A minibinder against a Bacillaceae beta-hydroxyacyl-ACP dehydratase

A tryptophan in a loop marks this site on beta-hydroxyacyl-ACP dehydratase, a fatty acid synthesis enzyme from Bacillaceae. The structures and binding outcomes described here are all computed predictions, and none has been measured in an experiment.

The target sequence is: MIDIQSVLPHRYPFLLIDQVVCKEELTYAKGIKLVSRGDWFMNRNEENPKMPEVLILEAIGQLGAFVLPEKEKSLGLLSGVRNVRFFHSVHPGDQLDLEFEIIKLRSQAFKGRGTASVNGLKVAEVEEITVSYLRS

The starting binder, 92 residues long, is: MKIFLIGSNEPYEGVEVVDSLAAIMQDLLDEDGVFVFILNIKTDDGNRYIIELVSVKDGEPKGMKVIDKEFKTLKDAVKFAKENEEEFKKFN

A model of the two together, with the target as the first chain:
């Protein structure tokens, strides 16, 4: 099991990856977010709240940090998105299956594409997501 | 009412550009209130702007609401946020 907190600086309440299922360095990563009614971002005044779309995007971006070599660990920040589509709402009880694939690597940033799915049904996709990072 | 912009560095009066929701909210947890975030998403059809509210109380985020409306310009998103400031402040 990959130690998420050794890679990402994010903590409660902004860490959105519960598990990294697998990864291939400089290629892709797959991960999971377990969506709960107790998550802070759920509107408690609604009987059937949904996960805000911006946080689905954030989760995909956070997953992208795990595609980088461990020697280049750094804070990865979502700094851009292009061609975003949302197909279905995400609700408490859903397992959000996340995928990130690198399409271009730069010295201070990388670009990838990503998807989020629930029970094999795509709920969101991003054709280009940019993650910028700081280097030591 | 503080308004933050994510996904663009477009200057606009009364709007602070930030890198991401997660980065700025961790710094803002010391202040109770409702914070307004505008997310700029670049699509094939041009820019879209989405308004999102985050409430904070006692050092913790208490909830988030995505306004069910999209805007094609930052100006229109900011105008909508300012016109609805009283309603937004009631979010918790």
């Amino acid at each position: 099991m990959i130690d998420i907190q050794s890679v990402l600086p994010h903590r409660y309440p902004f860490l959105l990856i519960d598990q990294v299922v697998c990864k291939e360095e400089l290629t892709y990563a797959k991960g999971i977010k377990l969506v709960s009614r107790g998550d802070w971002f759920m509107n408690r005044n609604e009987e059937n709240p949904k996960m805000p779309e911006v946080l689905i995007l954030e989760a995909i971006g956070q997953l992208g940090a795990f595609v980088l070599p461990e020697k280049e660990k750094s804070l990865g920040l979502l700094s851009g998105v292009r061609n975003v589509r949302f197909f279905h709402s995400v609700h408490p009880g859903d397992q959000l299956d996340l995928e990130f694939e690198i399409i271009k690597l730069r010295s201070q940033a990388f670009k990838g594409r990503g998807t989020a799915s629930v029970n094999g049904l795509k709920v969101a996709e991003v054709e280009e997501i940019t993650v910028s990072y700081l280097r030591s | 009412m503080k308004i933050f912009l994510i996904g663009s560095n477009e200057p606009y009066e009364g709007v602070e550009v930030v890198d991401s929701l997660a980065a700025i909210m961790q710094d803002l947890l010391d202040e109770d209130g409702v914070f307004v975030f505008i997310l700029n998403i670049k699509t094939d059809d041009g820019n879209r702007y989405i308004i999102e509210l985050v409430s904070v109380k006692d050092g913790e985020p208490k909830g988030m609401k995505v306004i069910d409306k999209e805007f094609k310009t930052l100006k229109d998103a900011v105008k909508f946020a300012k016109e609805n400031e009283e309603e937004f402040k009631k979010f918790n």

That tryptophan, target Trp40, meets binder Val54, Pro61 and Met64, on the third and fourth strands. The binder's first helix lays Met25, Gln26 and Leu29 against target Phe14. Its second strand forms a backbone hydrogen bond with target Asn83, and nearby binder Asp44 makes salt bridges with target Arg82 and Arg85.

Round 1 makes the mutation L21K in the first helix, and it ranks worse than the start. Binder Leu21 grazes target Val54 and Leu55, whereas the lysine variant cannot be placed reliably. A long, charged side chain probably suits these nonpolar neighbours poorly.

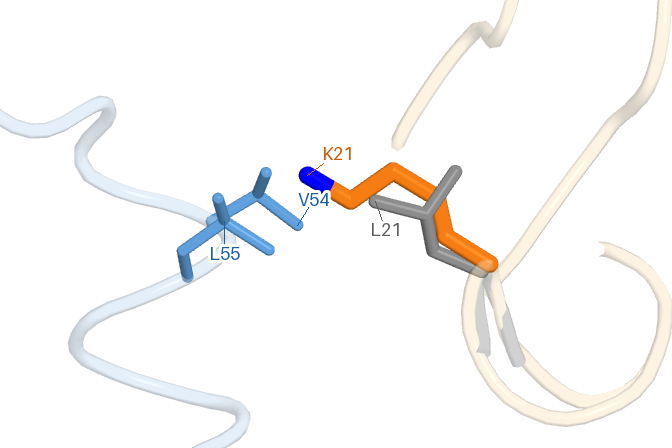
L21K is overlaid on the earlier pose near target Val54 and Leu55, with the old side chain gray, the new one orange and target residues blue. The close-ups each come from a single predicted structure, whose polar contacts are dashed; the description keeps to bonds found in a majority of the models.

Round 2 combines V54Y and P61F, which are expected to hurt. Both original residues lie against target Trp40, and the proline also meets target Pro13. The variant has no dependable modelled arrangement, so contacts cannot explain the setback. The start remains the working design.

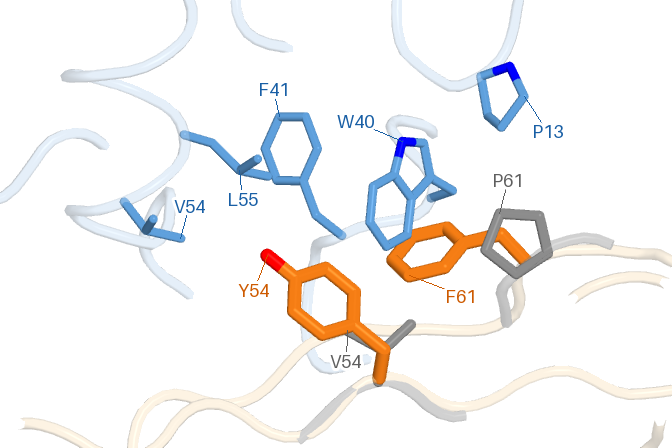
V54Y and P61F are overlaid on the earlier pose near target Pro13, Trp40 and Phe41.

In round 3, V54F with V66S ranks far better and is carried forward. Binder Phe54 keeps the valine's contact with target Trp40 and also reaches target Phe14. On the fourth strand, Ser66 only skims target Pro52 and Glu53, where Val66 rested on the proline. A ring bridging two aromatic residues plausibly explains the gain, although neither mutation is tested alone.

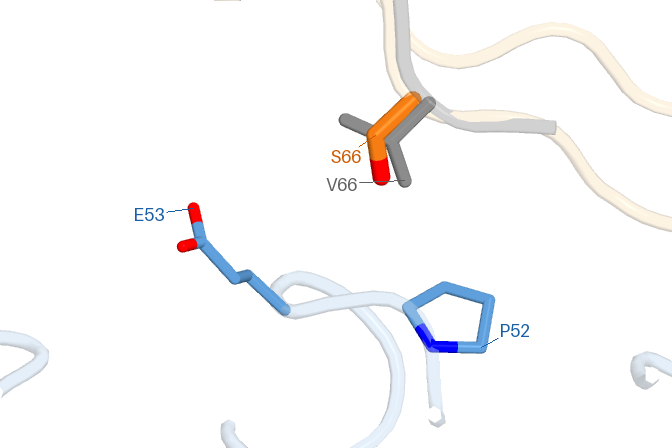
V66S is shown beside target Pro52 and Glu53.

Round 4 places R48W on the third strand and is predicted to be harmful. The arginine brushes target Val84, while the tryptophan finds no lasting partner on the target. Other binder residues gain contacts, so the interface offers no clear explanation.

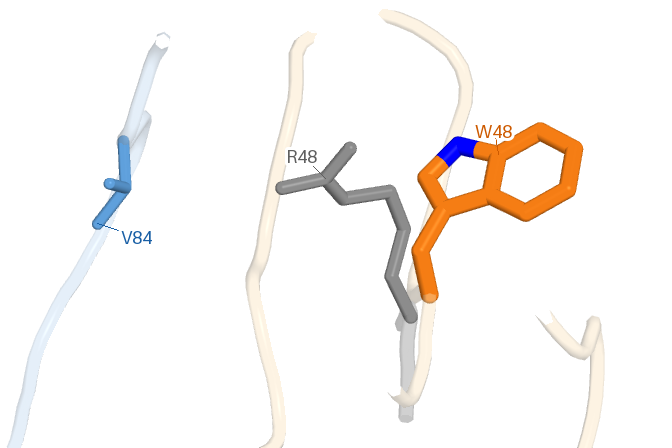
R48W is shown near target Val84.

L21H and K62I, in round 5, rank worse than the working design. Binder His21 sits against target Val54 as the leucine did, and position 62 stays at the fringe of target Trp40. The contacts do not reveal the cause, though a bulky polar ring beside a valine may be unfavorable.

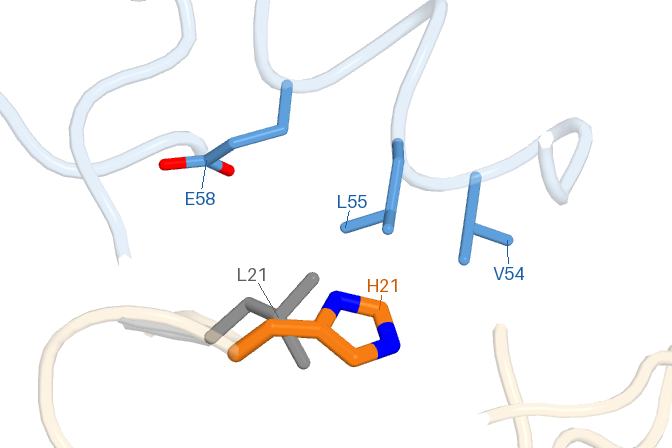
L21H appears with target Val54, Leu55 and Glu58.

Round 6 puts P61Y and M64Y on the fourth strand, and the pair is expected to hurt. Binder Tyr61 retains the proline's contact with target Trp40. Met64, however, spanned target Trp40, Pro52, Val54 and Leu55, and Tyr64 reaches only target Lys50 and Pro52. Binder Phe54 also loses target Phe14. A flexible methionine may follow this surface better than a rigid ring can.

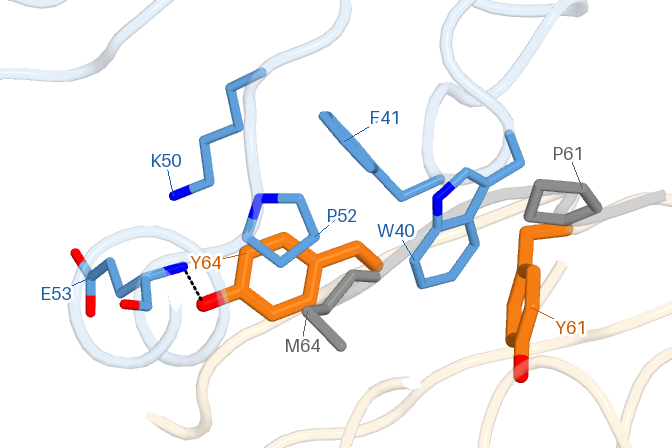
P61Y and M64Y appear near target Trp40, Lys50 and Pro52, with the old binder overlaid on the new pose.

Round 7 pairs P61W with M64Y and ranks far worse. Binder Trp61 extends from target Trp40 to Phe14, but Tyr64 keeps only target Pro52. Binder Phe54 again parts from target Phe14, and Asp44 loses its salt bridge to target Arg82. M64Y is common to both setbacks, although its effect cannot be separated from that of enlarging position 61.

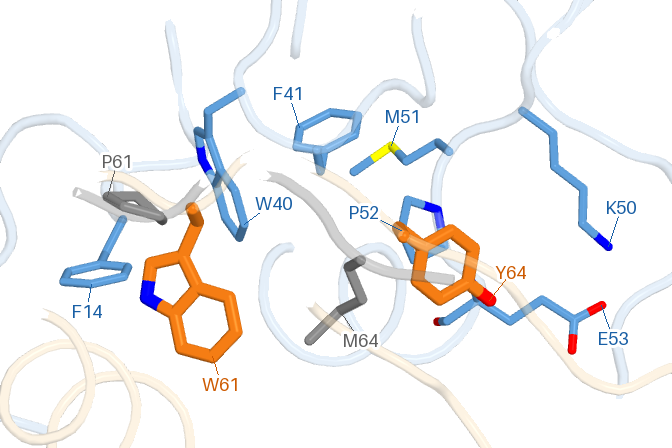
P61W and M64Y are shown among target Phe14, Trp40 and Pro52.

K42L and E52H, the mutations of round 8, are predicted to be helpful and join the working design. On the second strand, Lys42 lay against target Arg82 and made backbone hydrogen bonds with target Val81 and Asn83. Leu42 instead rests on target Asn83 and Arg85 and pairs its backbone with target Val84. On the third strand, His52 keeps the glutamate's contact with target Val54, adds a hydrogen bond to that residue's backbone and reaches target Pro52. Together these changes seem to outweigh the loss of the salt bridge between binder Asp44 and target Arg82.

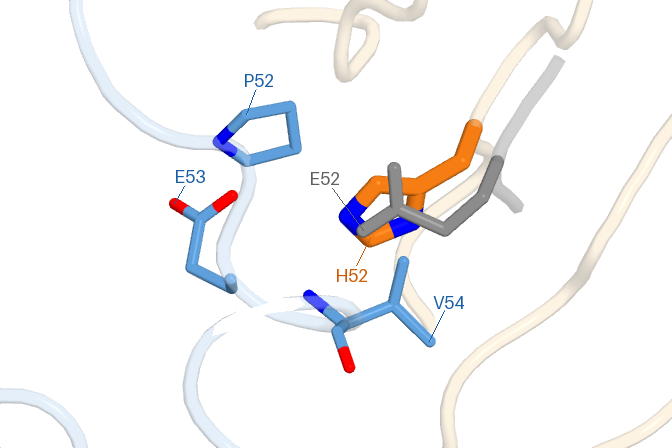
E52H is shown with target Pro52, Glu53 and Val54.

Round 9 tries M25H with H52F, and the result ranks worse. In the helix, His25 keeps target Phe14 but gives up the methionine's contact with target Leu55. Binder Phe52 still meets target Val54, but its ring cannot supply the histidine's hydrogen bond, and it loses target Pro52. The whole binder also shifts, and either mutation could be responsible.

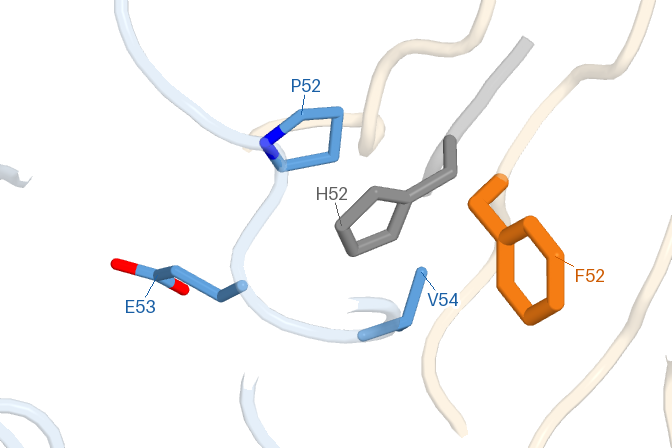
H52F is shown with target Pro52, Glu53 and Val54.

In round 10, L42S and H52D are expected to hurt. Binder Ser42 bonds to the backbone of target Asn83 rather than Val84 and lacks the leucine's packing. Binder Asp52 makes only glancing contact with target Pro52 and Val54, without the histidine's hydrogen bond. Both replacements may be too short, and the aspartate may also be repelled by target Glu53.

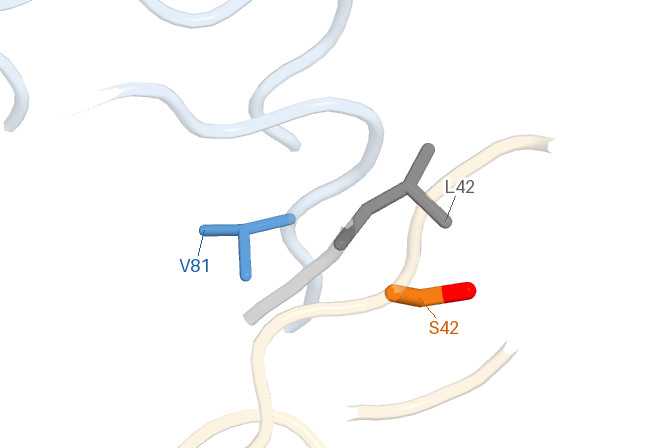
L42S appears near target Val81, with the old binder overlaid on the new pose.

Round 11 brings V18L and S20A, which rank about the same as the working design and are not kept. Both lie in the loop before the binder's first helix. Position 18 has no persistent target contact with either side chain, and position 20 trades a light touch on target Leu77 for one on Leu78.

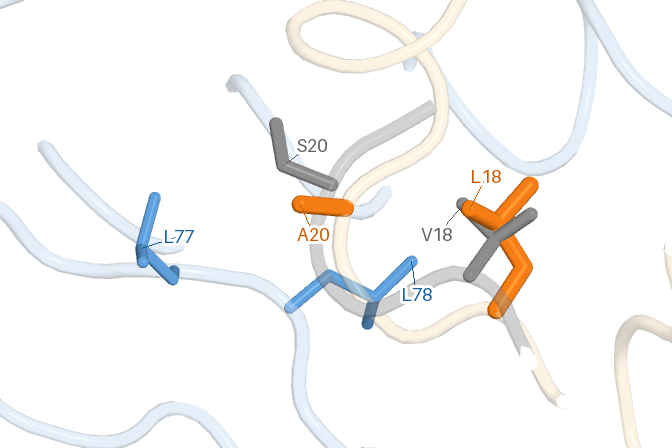
V18L and S20A are shown near target Leu77 and Leu78.

I41L, in round 12, is predicted to be harmless but no improvement, so Ile41 stays. Either isomer on the binder's second strand lies against target Val84 and Phe86, suggesting that this nonpolar patch tolerates a change in branching.

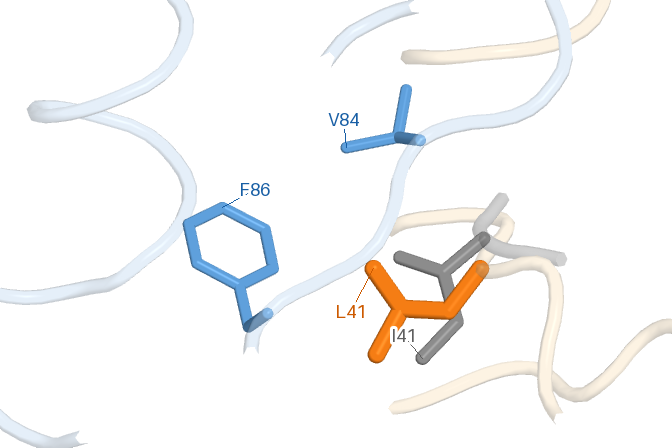
I41L appears with target Val84 and Phe86.

Round 13 makes L21A, which is expected to help and is carried forward. Leu21 pressed against target Val54 and Glu58, whereas Ala21 hydrogen bonds to Glu58 through its backbone. Binder Ser20 gains a hydrogen bond to the same glutamate, and binder Ala22 meets target Phe14, although His52 loses its bond to the backbone of target Val54. A small side chain probably lets the start of the helix settle against the carboxylate. That reading also fits the poorer results with lysine and histidine here.

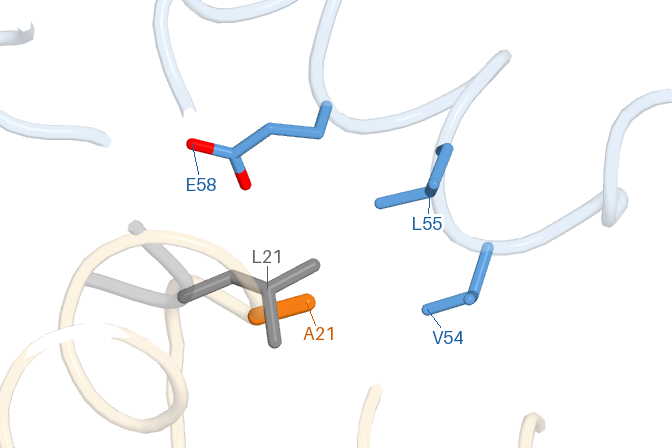
L21A is shown with target Val54, Leu55 and Glu58.

With M25Q, round 14 ranks far worse. Binder Met25 touches target Phe14, Trp40 and Leu55 together, while glutamine keeps only Phe14. Binder Ile50 and His52 also lose their packing against target Glu53. Methionine and glutamine are similar in length, so the likely cause is a polar amide in a hydrophobic cluster.

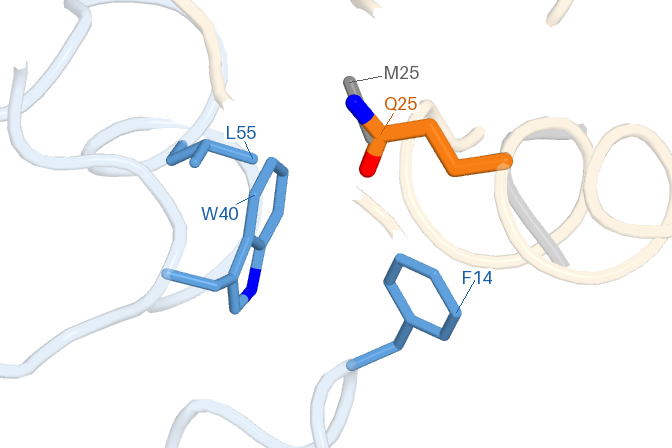
M25Q appears among target Phe14, Trp40 and Leu55.

Round 15 tests D19A, which leaves the ranking essentially unchanged and is not adopted. This binder loop position rests on target Ser79 with either side chain, so the carboxylate appears to contribute little.

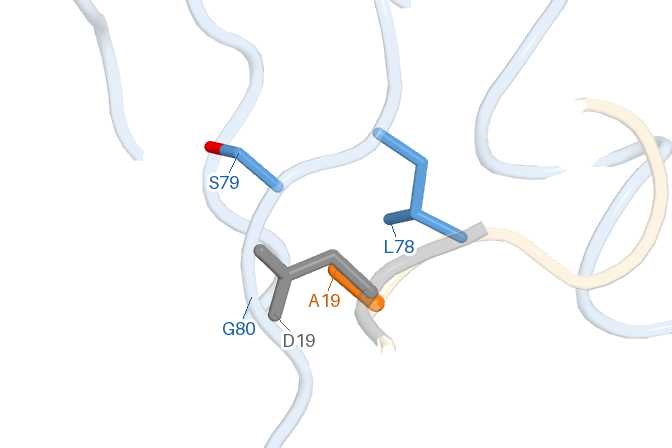
D19A is shown beside target Leu78, Ser79 and Gly80.

Round 16 joins A22S and L42E, a pair predicted to be very harmful. Binder Ser22 gains hydrogen bonds to target His10 and Glu58 but loses the alanine's contact with target Phe14. Glu42 scarcely reaches target Asn83, giving up the leucine's packing and its backbone bond to target Val84. The salt bridge from binder Asp44 to target Arg85 disappears too. The new hydrogen bonds apparently cannot offset these losses, though each mutation's share is unknown.

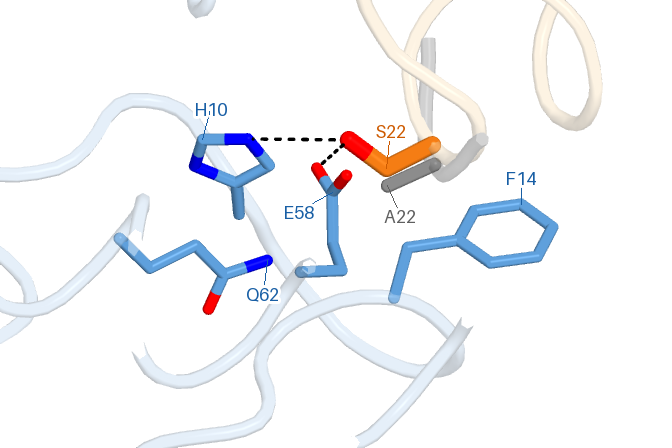
A22S is shown with target His10, Phe14, Glu58 and Gln62.

The best design overall is that of round 13, which carries L21A, K42L, E52H, V54F and V66S. It ranks far better than the start, and its interface is predicted with confidence.

Its sequence is: MKIFLIGSNEPYEGVEVVDSAAAIMQDLLDEDGVFVFILNILTDDGNRYIIHLFSVKDGEPKGMKSIDKEFKTLKDAVKFAKENEEEFKKFN

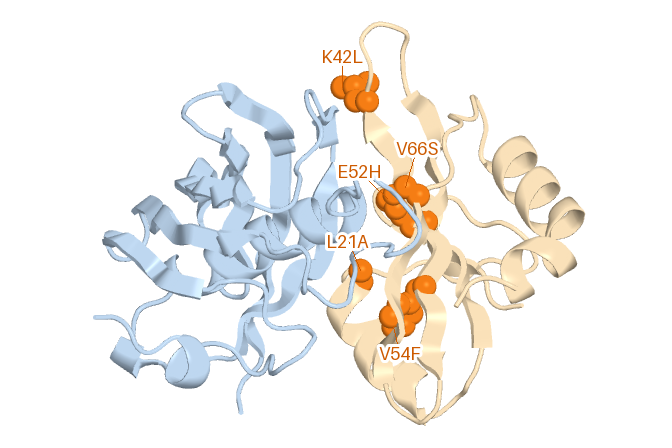
The final complex has the target in pale blue, the binder in pale orange and the side chains that differ from the start as orange spheres.

The predictions favor a binder that covers target Phe14, Trp40 and Leu55 with nonpolar side chains. Binder Met25 has the clearest support, and Phe54, Pro61 and Met64 complete the cluster. They also favor a small residue at binder position 21, where the backbone can approach target Glu58. On evidence from paired mutations, they prefer histidine at binder position 52, packing and hydrogen bonding along target Pro52 to Val54, and leucine at position 42, with its backbone paired to target Val84 and nearby Asp44 bridging to target Arg85.

Binder positions 18 to 20 and 41 tolerate the modest changes tried. The predictions disfavor polar replacements for Met25, large polar residues at 21 and tryptophan at 48. In the combinations tested, they also disfavor aromatic rings at 61 and 64, serine or glutamate at 42, and phenylalanine or aspartate at 52.